# Nanobody substitutions against a TetR protein

The target is the regulatory protein TetR from Cyanobacteriota.

Target sequence: MSDQRRKEVSQATWQVIIRDGLDRTSLRAIAQELGCTTGVVTHYFRNKEELILFALQQVTEELEQTMRQQATGKEGLEKIHGMLLAFLPLDDHRQNLVRVWVAFLGYAVGRDSLLAEHKHSAKRLHGIIKQELEELEAENMIKKNLDLESEVNSLLAFVNGMSLDCFIQANPLTPPLQEQYLNRYLKSIFLD

Starting nanobody, numbered sequentially rather than by an antibody scheme: QVQLVESGGGMVQPGGSLRLSCAASGFTFKDYDMHWVRRAPGKGPEWVSTIFFIAGSTYYADSVKGRFTISRDNAKNTLYLQMNSLKPEDTALYYCAKEGDEYGYLRISYDYWGQGTQVTVSS

Structure prediction before any mutation:
Amino acid sequence: MSDQRRKEVSQATWQVIIRDGLDRTSLRAIAQELGCTTGVVTHYFRNKEELILFALQQVTEELEQTMRQQATGKEGLEKIHGMLLAFLPLDDHRQNLVRVWVAFLGYAVGRDSLLAEHKHSAKRLHGIIKQELEELEAENMIKKNLDLESEVNSLLAFVNGMSLDCFIQANPLTPPLQEQYLNRYLKSIFLD
Amino acid sequence: QVQLVESGGGMVQPGGSLRLSCAASGFTFKDYDMHWVRRAPGKGPEWVSTIFFIAGSTYYADSVKGRFTISRDNAKNTLYLQMNSLKPEDTALYYCAKEGDEYGYLRISYDYWGQGTQVTVSS
Repeated sequence: MSDQRRKEVSQATWQVIIRDGLDRTSLRAIAQELGCTTGVVTHYFRNKEELILFALQQVTEELEQTMRQQATGKEGLEKIHGMLLAFLPLDDHRQNLVRVWVAFLGYAVGRDSLLAEHKHSAKRLHGIIKQELEELEAENMIKKNLDLESEVNSLLAFVNGMSLDCFIQANPLTPPLQEQYLNRYLKSIFLD
Repeated sequence: QVQLVESGGGMVQPGGSLRLSCAASGFTFKDYDMHWVRRAPGKGPEWVSTIFFIAGSTYYADSVKGRFTISRDNAKNTLYLQMNSLKPEDTALYYCAKEGDEYGYLRISYDYWGQGTQVTVSS
């Protein structure tokens, strides 16, 4: 599958998931969104589970690419800051990625293969952030003697919680407030 | 002692430009979010723009988006506001403000304001 075709399939799949939820997402609905026959979609995906794993994998790949882009050319805590901003629904595109992620979570409970794939992706993202914090510690750019495993767990809980809250709270945080909350959190842990 | 001194205001015709400066001292400037706030005649304070300390991310009130640009020079402890395409409704006393101990950049600390610099836009 070409890179352009992967992008088209990803976007169609995400739109169907956002519109209908994962429980009601079907290979037929994806084919309609792409403007092709169901047979074309079944050439790529043998069943609904393969499609859903593809959708999750594309969300995590997009997130990782954004994290690396945001880290490029940055130093110190600004690098970690940029990487964590990738998780937040700061624009329409990121809001859509968070919507797909939330829908996936609701669907994956009780489905071992989907949950295992999510756990694998989560471990990879954790490792990326931890590696950057280890480098900053070695360069004396953050406080010493932090339990970095615990701090990465806390950072991920924080950004995941904020992302969820933007869709379920009565008065969700605006993008400026999301960034302000993150900045205060990072300052309190790493700089003083 | 925190000190914020604004300058660069003046009279300008509609469509004109001004650049405001704010000289900061008495705190580690690079570690704080900084704001521009304005007070038009007969009105309360209006948030104009914020620049964050970590990545230098910027945010603007809808009334000034695309016309105003906030920036900072951490080496000179100076905050700037470039104002283009000025309108009569931009007439106000402009203050720079430092993030205080209170939560939220939309809640600017009253203890850390300058005296302001006047901008007057009239034909």

All structures and outcomes here are computed predictions, and none has been confirmed by experiment.

## Step 1: A55N and E99Y

With A55N in CDR2 and E99Y in CDR3, the nanobody is inferior to the start by the score. Originally, A55 grazes target E78 and H81, and E99 grazes target Q180 and R184. The variant cannot be placed reliably, so the contacts do not reveal which larger side chain is responsible. The start remains the current lead.

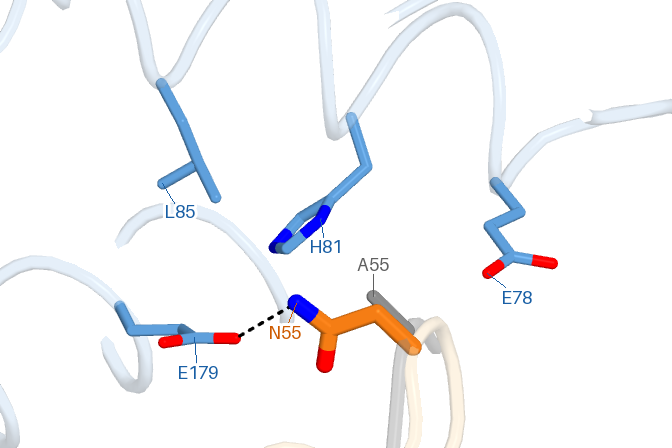
A55N near E78, H81 and E179, with the old side chain gray, the new one orange and target residues blue. Throughout, dashed lines are the polar contacts of just the one model drawn; the description keeps to bonds found in a majority of the models.

## Step 2: F53W

F53W, in CDR2, is superior by the score and joins the current lead. Phenylalanine rests against target N183 and K187; tryptophan keeps both and reaches target L77 and L191. Its larger ring system probably covers more nonpolar surface. Elsewhere, binder E99 gains a salt bridge to target K187 and binder L106 a backbone hydrogen bond to target Y181, while binder I54 leaves target L186.

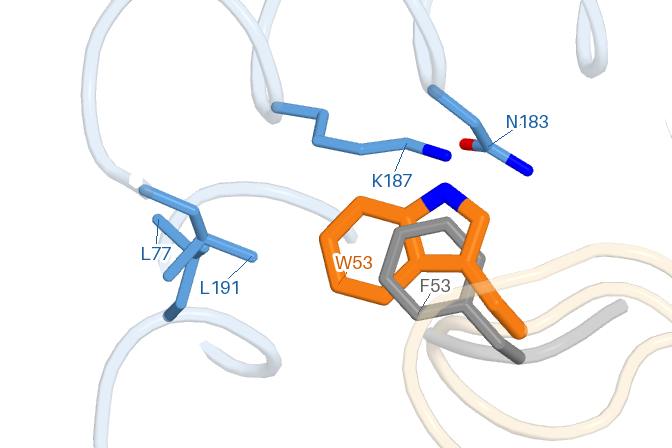
F53W beside target L77, N183, K187 and L191.

## Step 3: Y59D

The CDR2 substitution Y59D is far inferior by the score and is dropped. Tyrosine lies against target P175, P176 and E179 and hydrogen-bonds to that glutamate. With aspartate, no dependable pose emerges. Aromatic rings pack well on prolines, so removing the ring while bringing negative charge toward E179 plausibly costs twice.

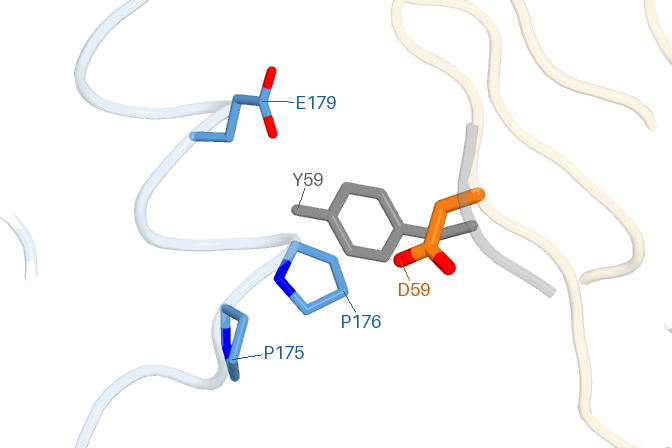
Y59D beside target P175, P176 and E179.

## Step 4: I54Q and E99D

Combining I54Q with E99D gives a design far inferior to the current lead by the score. I54 sits among target L77, E78, H81 and N183, while E99 forms salt bridges with target R184 and K187. The variant's placement is uncertain. Glutamine may be too polar for its site, or aspartate too short to reach the positive charges.

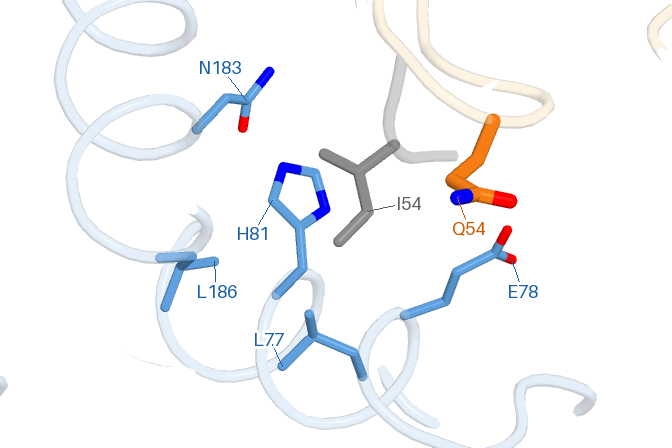
I54Q, overlaid on the earlier pose, near target L77, E78, H81 and N183.

## Step 5: W53Q and I54K

By the score, W53Q with I54K is far inferior, and neither is kept. Together, W53 and I54 cover a target patch that includes L77, H81, N183 and L191. Their replacements yield no trustworthy pose, perhaps because flexible polar chains cannot reproduce that hydrophobic cover.

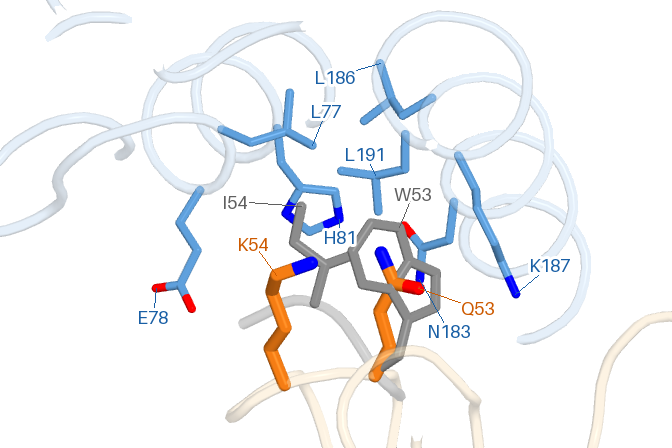
W53Q and I54K, overlaid on the earlier pose, near target L77, H81, N183 and L191.

## Step 6: E102A and S109K

The CDR3 pair E102A and S109K is about level with the current lead by the score and is not adopted. E102 makes a backbone hydrogen bond to target R184, whereas alanine only brushes target Q180 and R184. S109 skims those same residues, and lysine finds no steady partner. Binder L106 also loses its bond to target Y181. Neither original side chain appears essential.

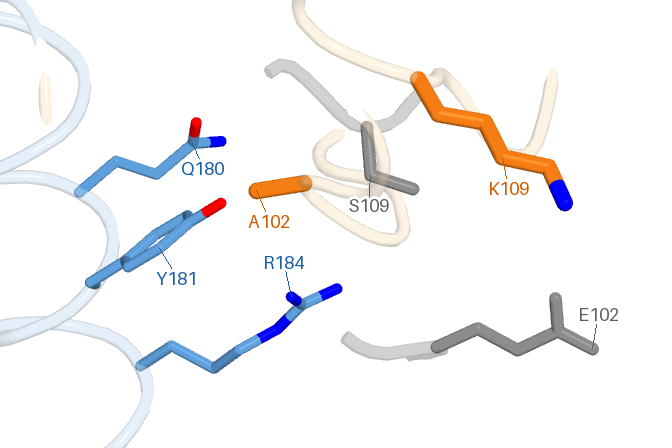
E102A and S109K near target Q180, Y181 and R184, with the old binder overlaid on the new pose.

## Step 7: G104I and I108F

Together, G104I and I108F in CDR3 are far superior by the score, and both enter the current lead. Position 104 stays marginal, with isoleucine just reaching target R184. At 108, a glancing contact with target L177 and Q180 becomes packing against both and against target P176.

The broad ring is the likelier contributor, although this step does not isolate it. Binder E99 also trades its salt bridge with target K187 for a hydrogen bond to target Q180.

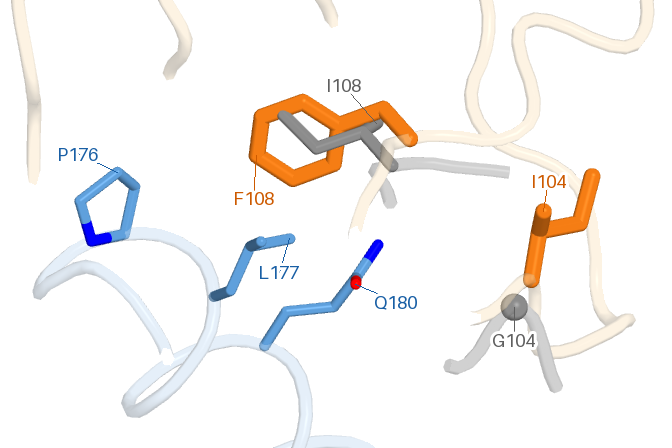
I108F and G104I with target P176, L177 and Q180.

## Step 8: S57N and L106G

A variant carrying S57N in CDR2 and L106G in CDR3 is superior by the score and becomes the current lead. Asparagine keeps serine's hydrogen bond to target E179 and adds packing against it. Glycine gives up leucine's contact with target N171 and only skims target L173 and L177.

Meanwhile, binder Y103 settles against target Q180, and binder Y105 against target L173 and Y181. Glycine's flexibility may help the loop seat these tyrosines, but either substitution could account for the gain.

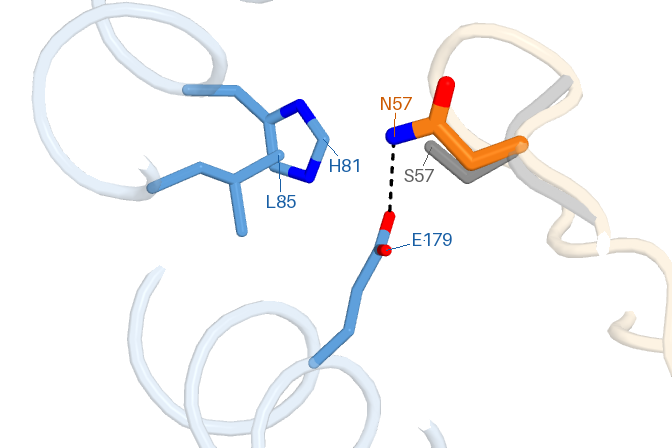
S57N near target H81, L85 and E179.

## Step 9: F52D

F52D, in CDR2, is far inferior by the score and is discarded. Phenylalanine lies across target P176, E179 and Q180. Aspartate gains a hydrogen bond to target N183 but puts its negative charge close to E179. Repulsion and lost packing probably outweigh the new bond.

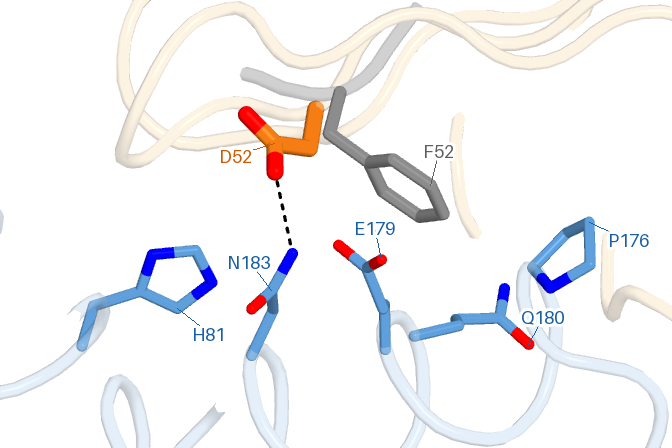
F52D among target P176, E179, Q180 and N183.

## Step 10: W53D and I54N

Introducing W53D and I54N leaves the design far inferior to the current lead by the score. W53 leans on target K187 and L191, but aspartate holds no lasting contact, even with the lysine. N54 retains target E78 and hydrogen-bonds to target H81, yet loses isoleucine's contacts with target L77 and N183. The pose also shifts, suggesting that the hydrophobic pair helps position the nanobody.

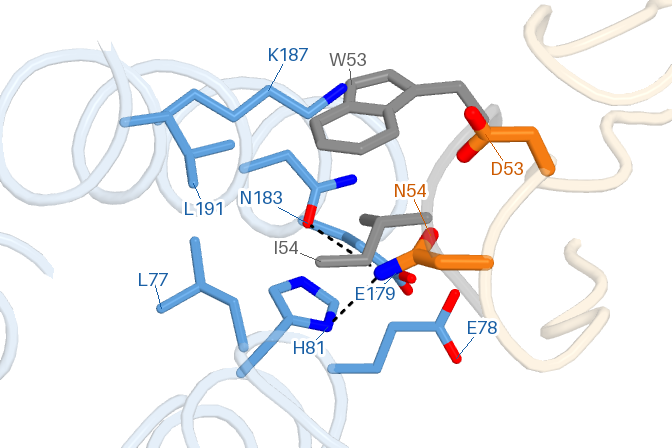
I54N and W53D near target L77, E78, H81, K187 and L191.

## Step 11: Y105G and R107K

Y105G with R107K, both in CDR3, is inferior by the score, so the current lead stands. Glycine offers nothing in place of tyrosine's packing on target L173 and Y181. At 107, both arginine and lysine only brush the target, and the positive charge is conserved. The missing ring therefore seems the likelier cause.

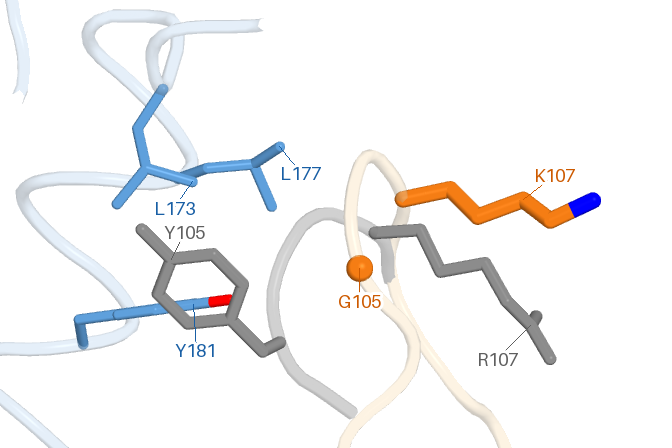
Y105G and R107K near target L173, L177 and Y181.

## Step 12: F108V

On its own, F108V is far inferior by the score and is set aside. Valine still meets target P176 and Q180 but loses phenylalanine's contact with target L177. Binder E99 and Y103 also lose interactions with target Q180, as does binder Y105 with target Y181. The ring may thus both cover the helix and support the surrounding CDR3 loop.

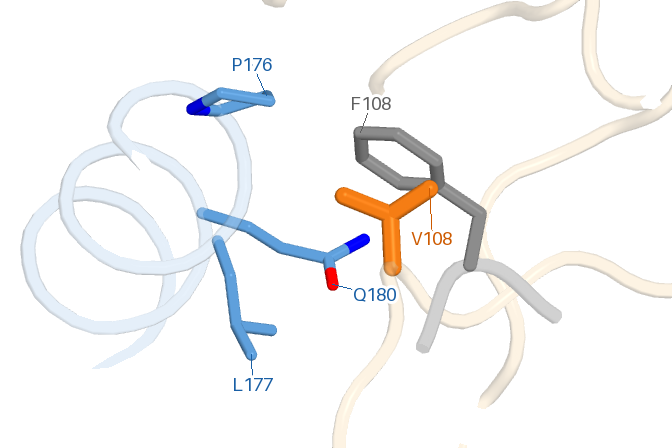
F108V beside target P176, L177 and Q180.

## Step 13: A55G and F108L

By the score, A55G plus F108L is inferior to the current lead. Glycine makes a backbone hydrogen bond to target E78, which alanine only grazes. Leucine keeps phenylalanine's partners, target P176, L177 and Q180, although binder E99 and Y103 again lose their hold on Q180. Leucine's longer reach may explain a milder loss than with valine, but A55G complicates the comparison.

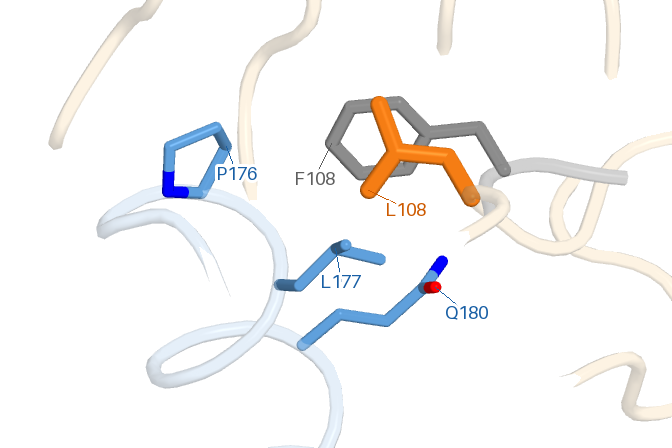
F108L beside target P176, L177 and Q180.

## Step 14: F52N and E99R

The pairing of F52N and E99R is far inferior by the score and goes no further. In the current lead, F52 covers target P176, E179 and Q180, and E99 hydrogen-bonds to target Q180. The variant has no reliable pose. Losing the ring could be responsible, as could placing arginine near the positively charged target R184 and K187.

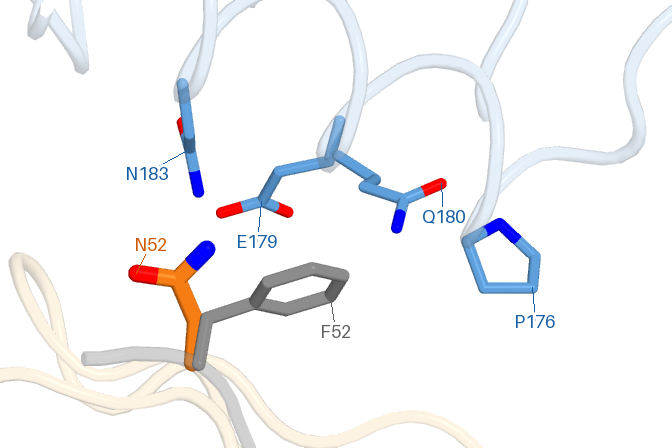
F52N, overlaid on the earlier pose, near target P176, E179, Q180 and N183.

## Step 15: E99T and F108Y

E99T together with F108Y is far inferior to the current lead by the score. Threonine loses glutamate's hydrogen bond to target Q180. Tyrosine retains target L177 and Q180 but leaves target P176, as does binder framework residue W47. The added hydroxyl may fit poorly, though its effect cannot be separated from that of E99T.

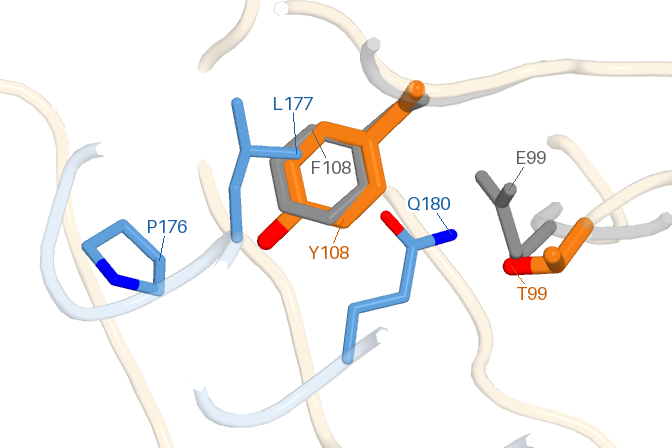
F108Y and E99T near target P176, L177 and Q180.

## Step 16: Y59F and F108N

With Y59F and F108N, the design is far inferior by the score, and both are dropped. Its placement is too uncertain to assign contacts. Y59F removes the hydroxyl that bonds to target E179, while F108N removes the ring lying on target P176, L177 and Q180. Either loss could matter.

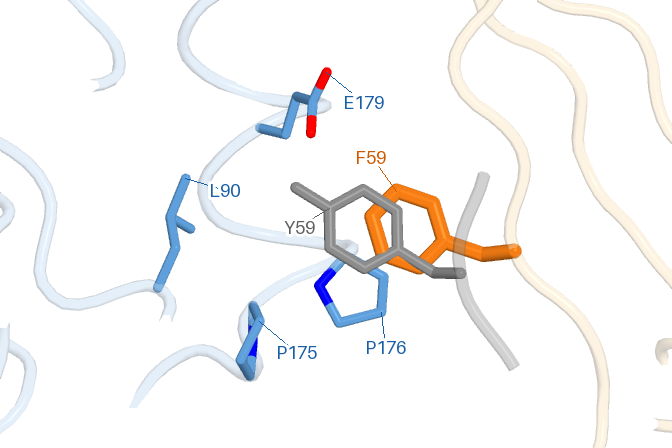
Y59F near target L90, P175, P176 and E179.

## Step 17: Y59N and R107V

Y59N combined with R107V is inferior to the current lead by the score. Asparagine keeps target P176 but loses tyrosine's contacts with target P175 and E179, including the hydrogen bond. Position 107 remains peripheral, grazing target L177. The loss is milder than with Y59D, consistent with a penalty for negative charge, although the designs differ elsewhere too.

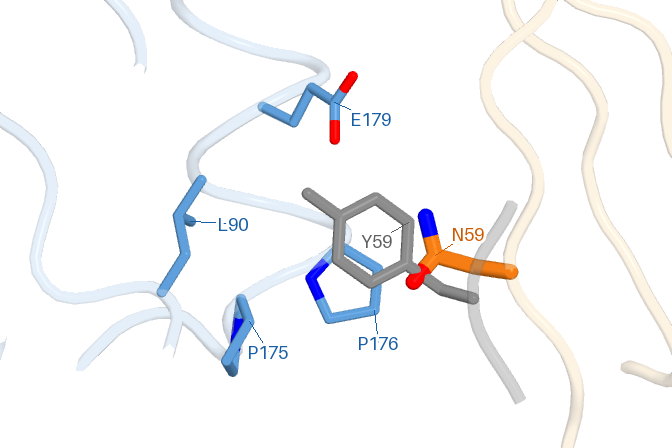
Y59N near target L90, P175, P176 and E179.

## What this target wants from a binder

The best design comes from step 8 and carries F53W, S57N, G104I, L106G and I108F. It is far superior to the start by the score, and its interface is predicted with confidence.

Final sequence: QVQLVESGGGMVQPGGSLRLSCAASGFTFKDYDMHWVRRAPGKGPEWVSTIFWIAGNTYYADSVKGRFTISRDNAKNTLYLQMNSLKPEDTALYYCAKEGDEYIYGRFSYDYWGQGTQVTVSS

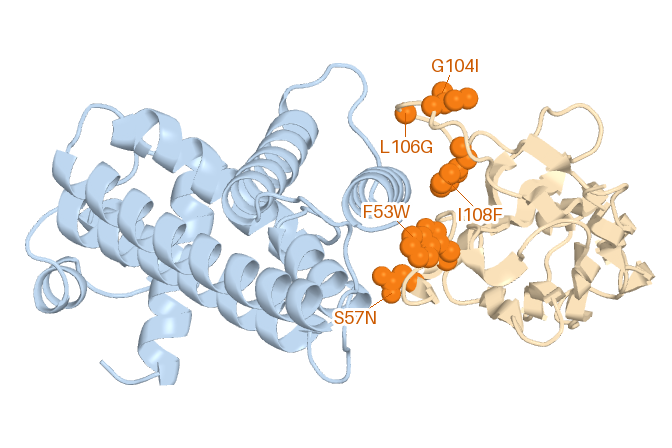
The final complex, with the target pale blue, the binder pale orange and side chains that differ from the start as orange spheres.

The predictions favor aromatic cover along the target helix that includes P175 through K187. On the binder, this means F52 and F108 over target P176 and Q180, Y59 against the prolines, and Y103 and Y105 around target Y181. At the adjoining patch, they favor tryptophan at binder position 53, against target K187 and L191, and a hydrophobic residue such as isoleucine at 54, against target L77 and H81.

The preferred design adds hydrogen bonds from binder N57 and Y59 to target E179, and from binder E99 to target Q180, although no step isolates their value.

The predictions disfavor aspartate at binder positions 52 and 59, near target E179, and polar pairs at 53 and 54. They also argue for keeping phenylalanine at 108: valine alone costs heavily, and every paired replacement is inferior too. At this site, a new hydrogen bond is not expected to repay lost hydrophobic packing.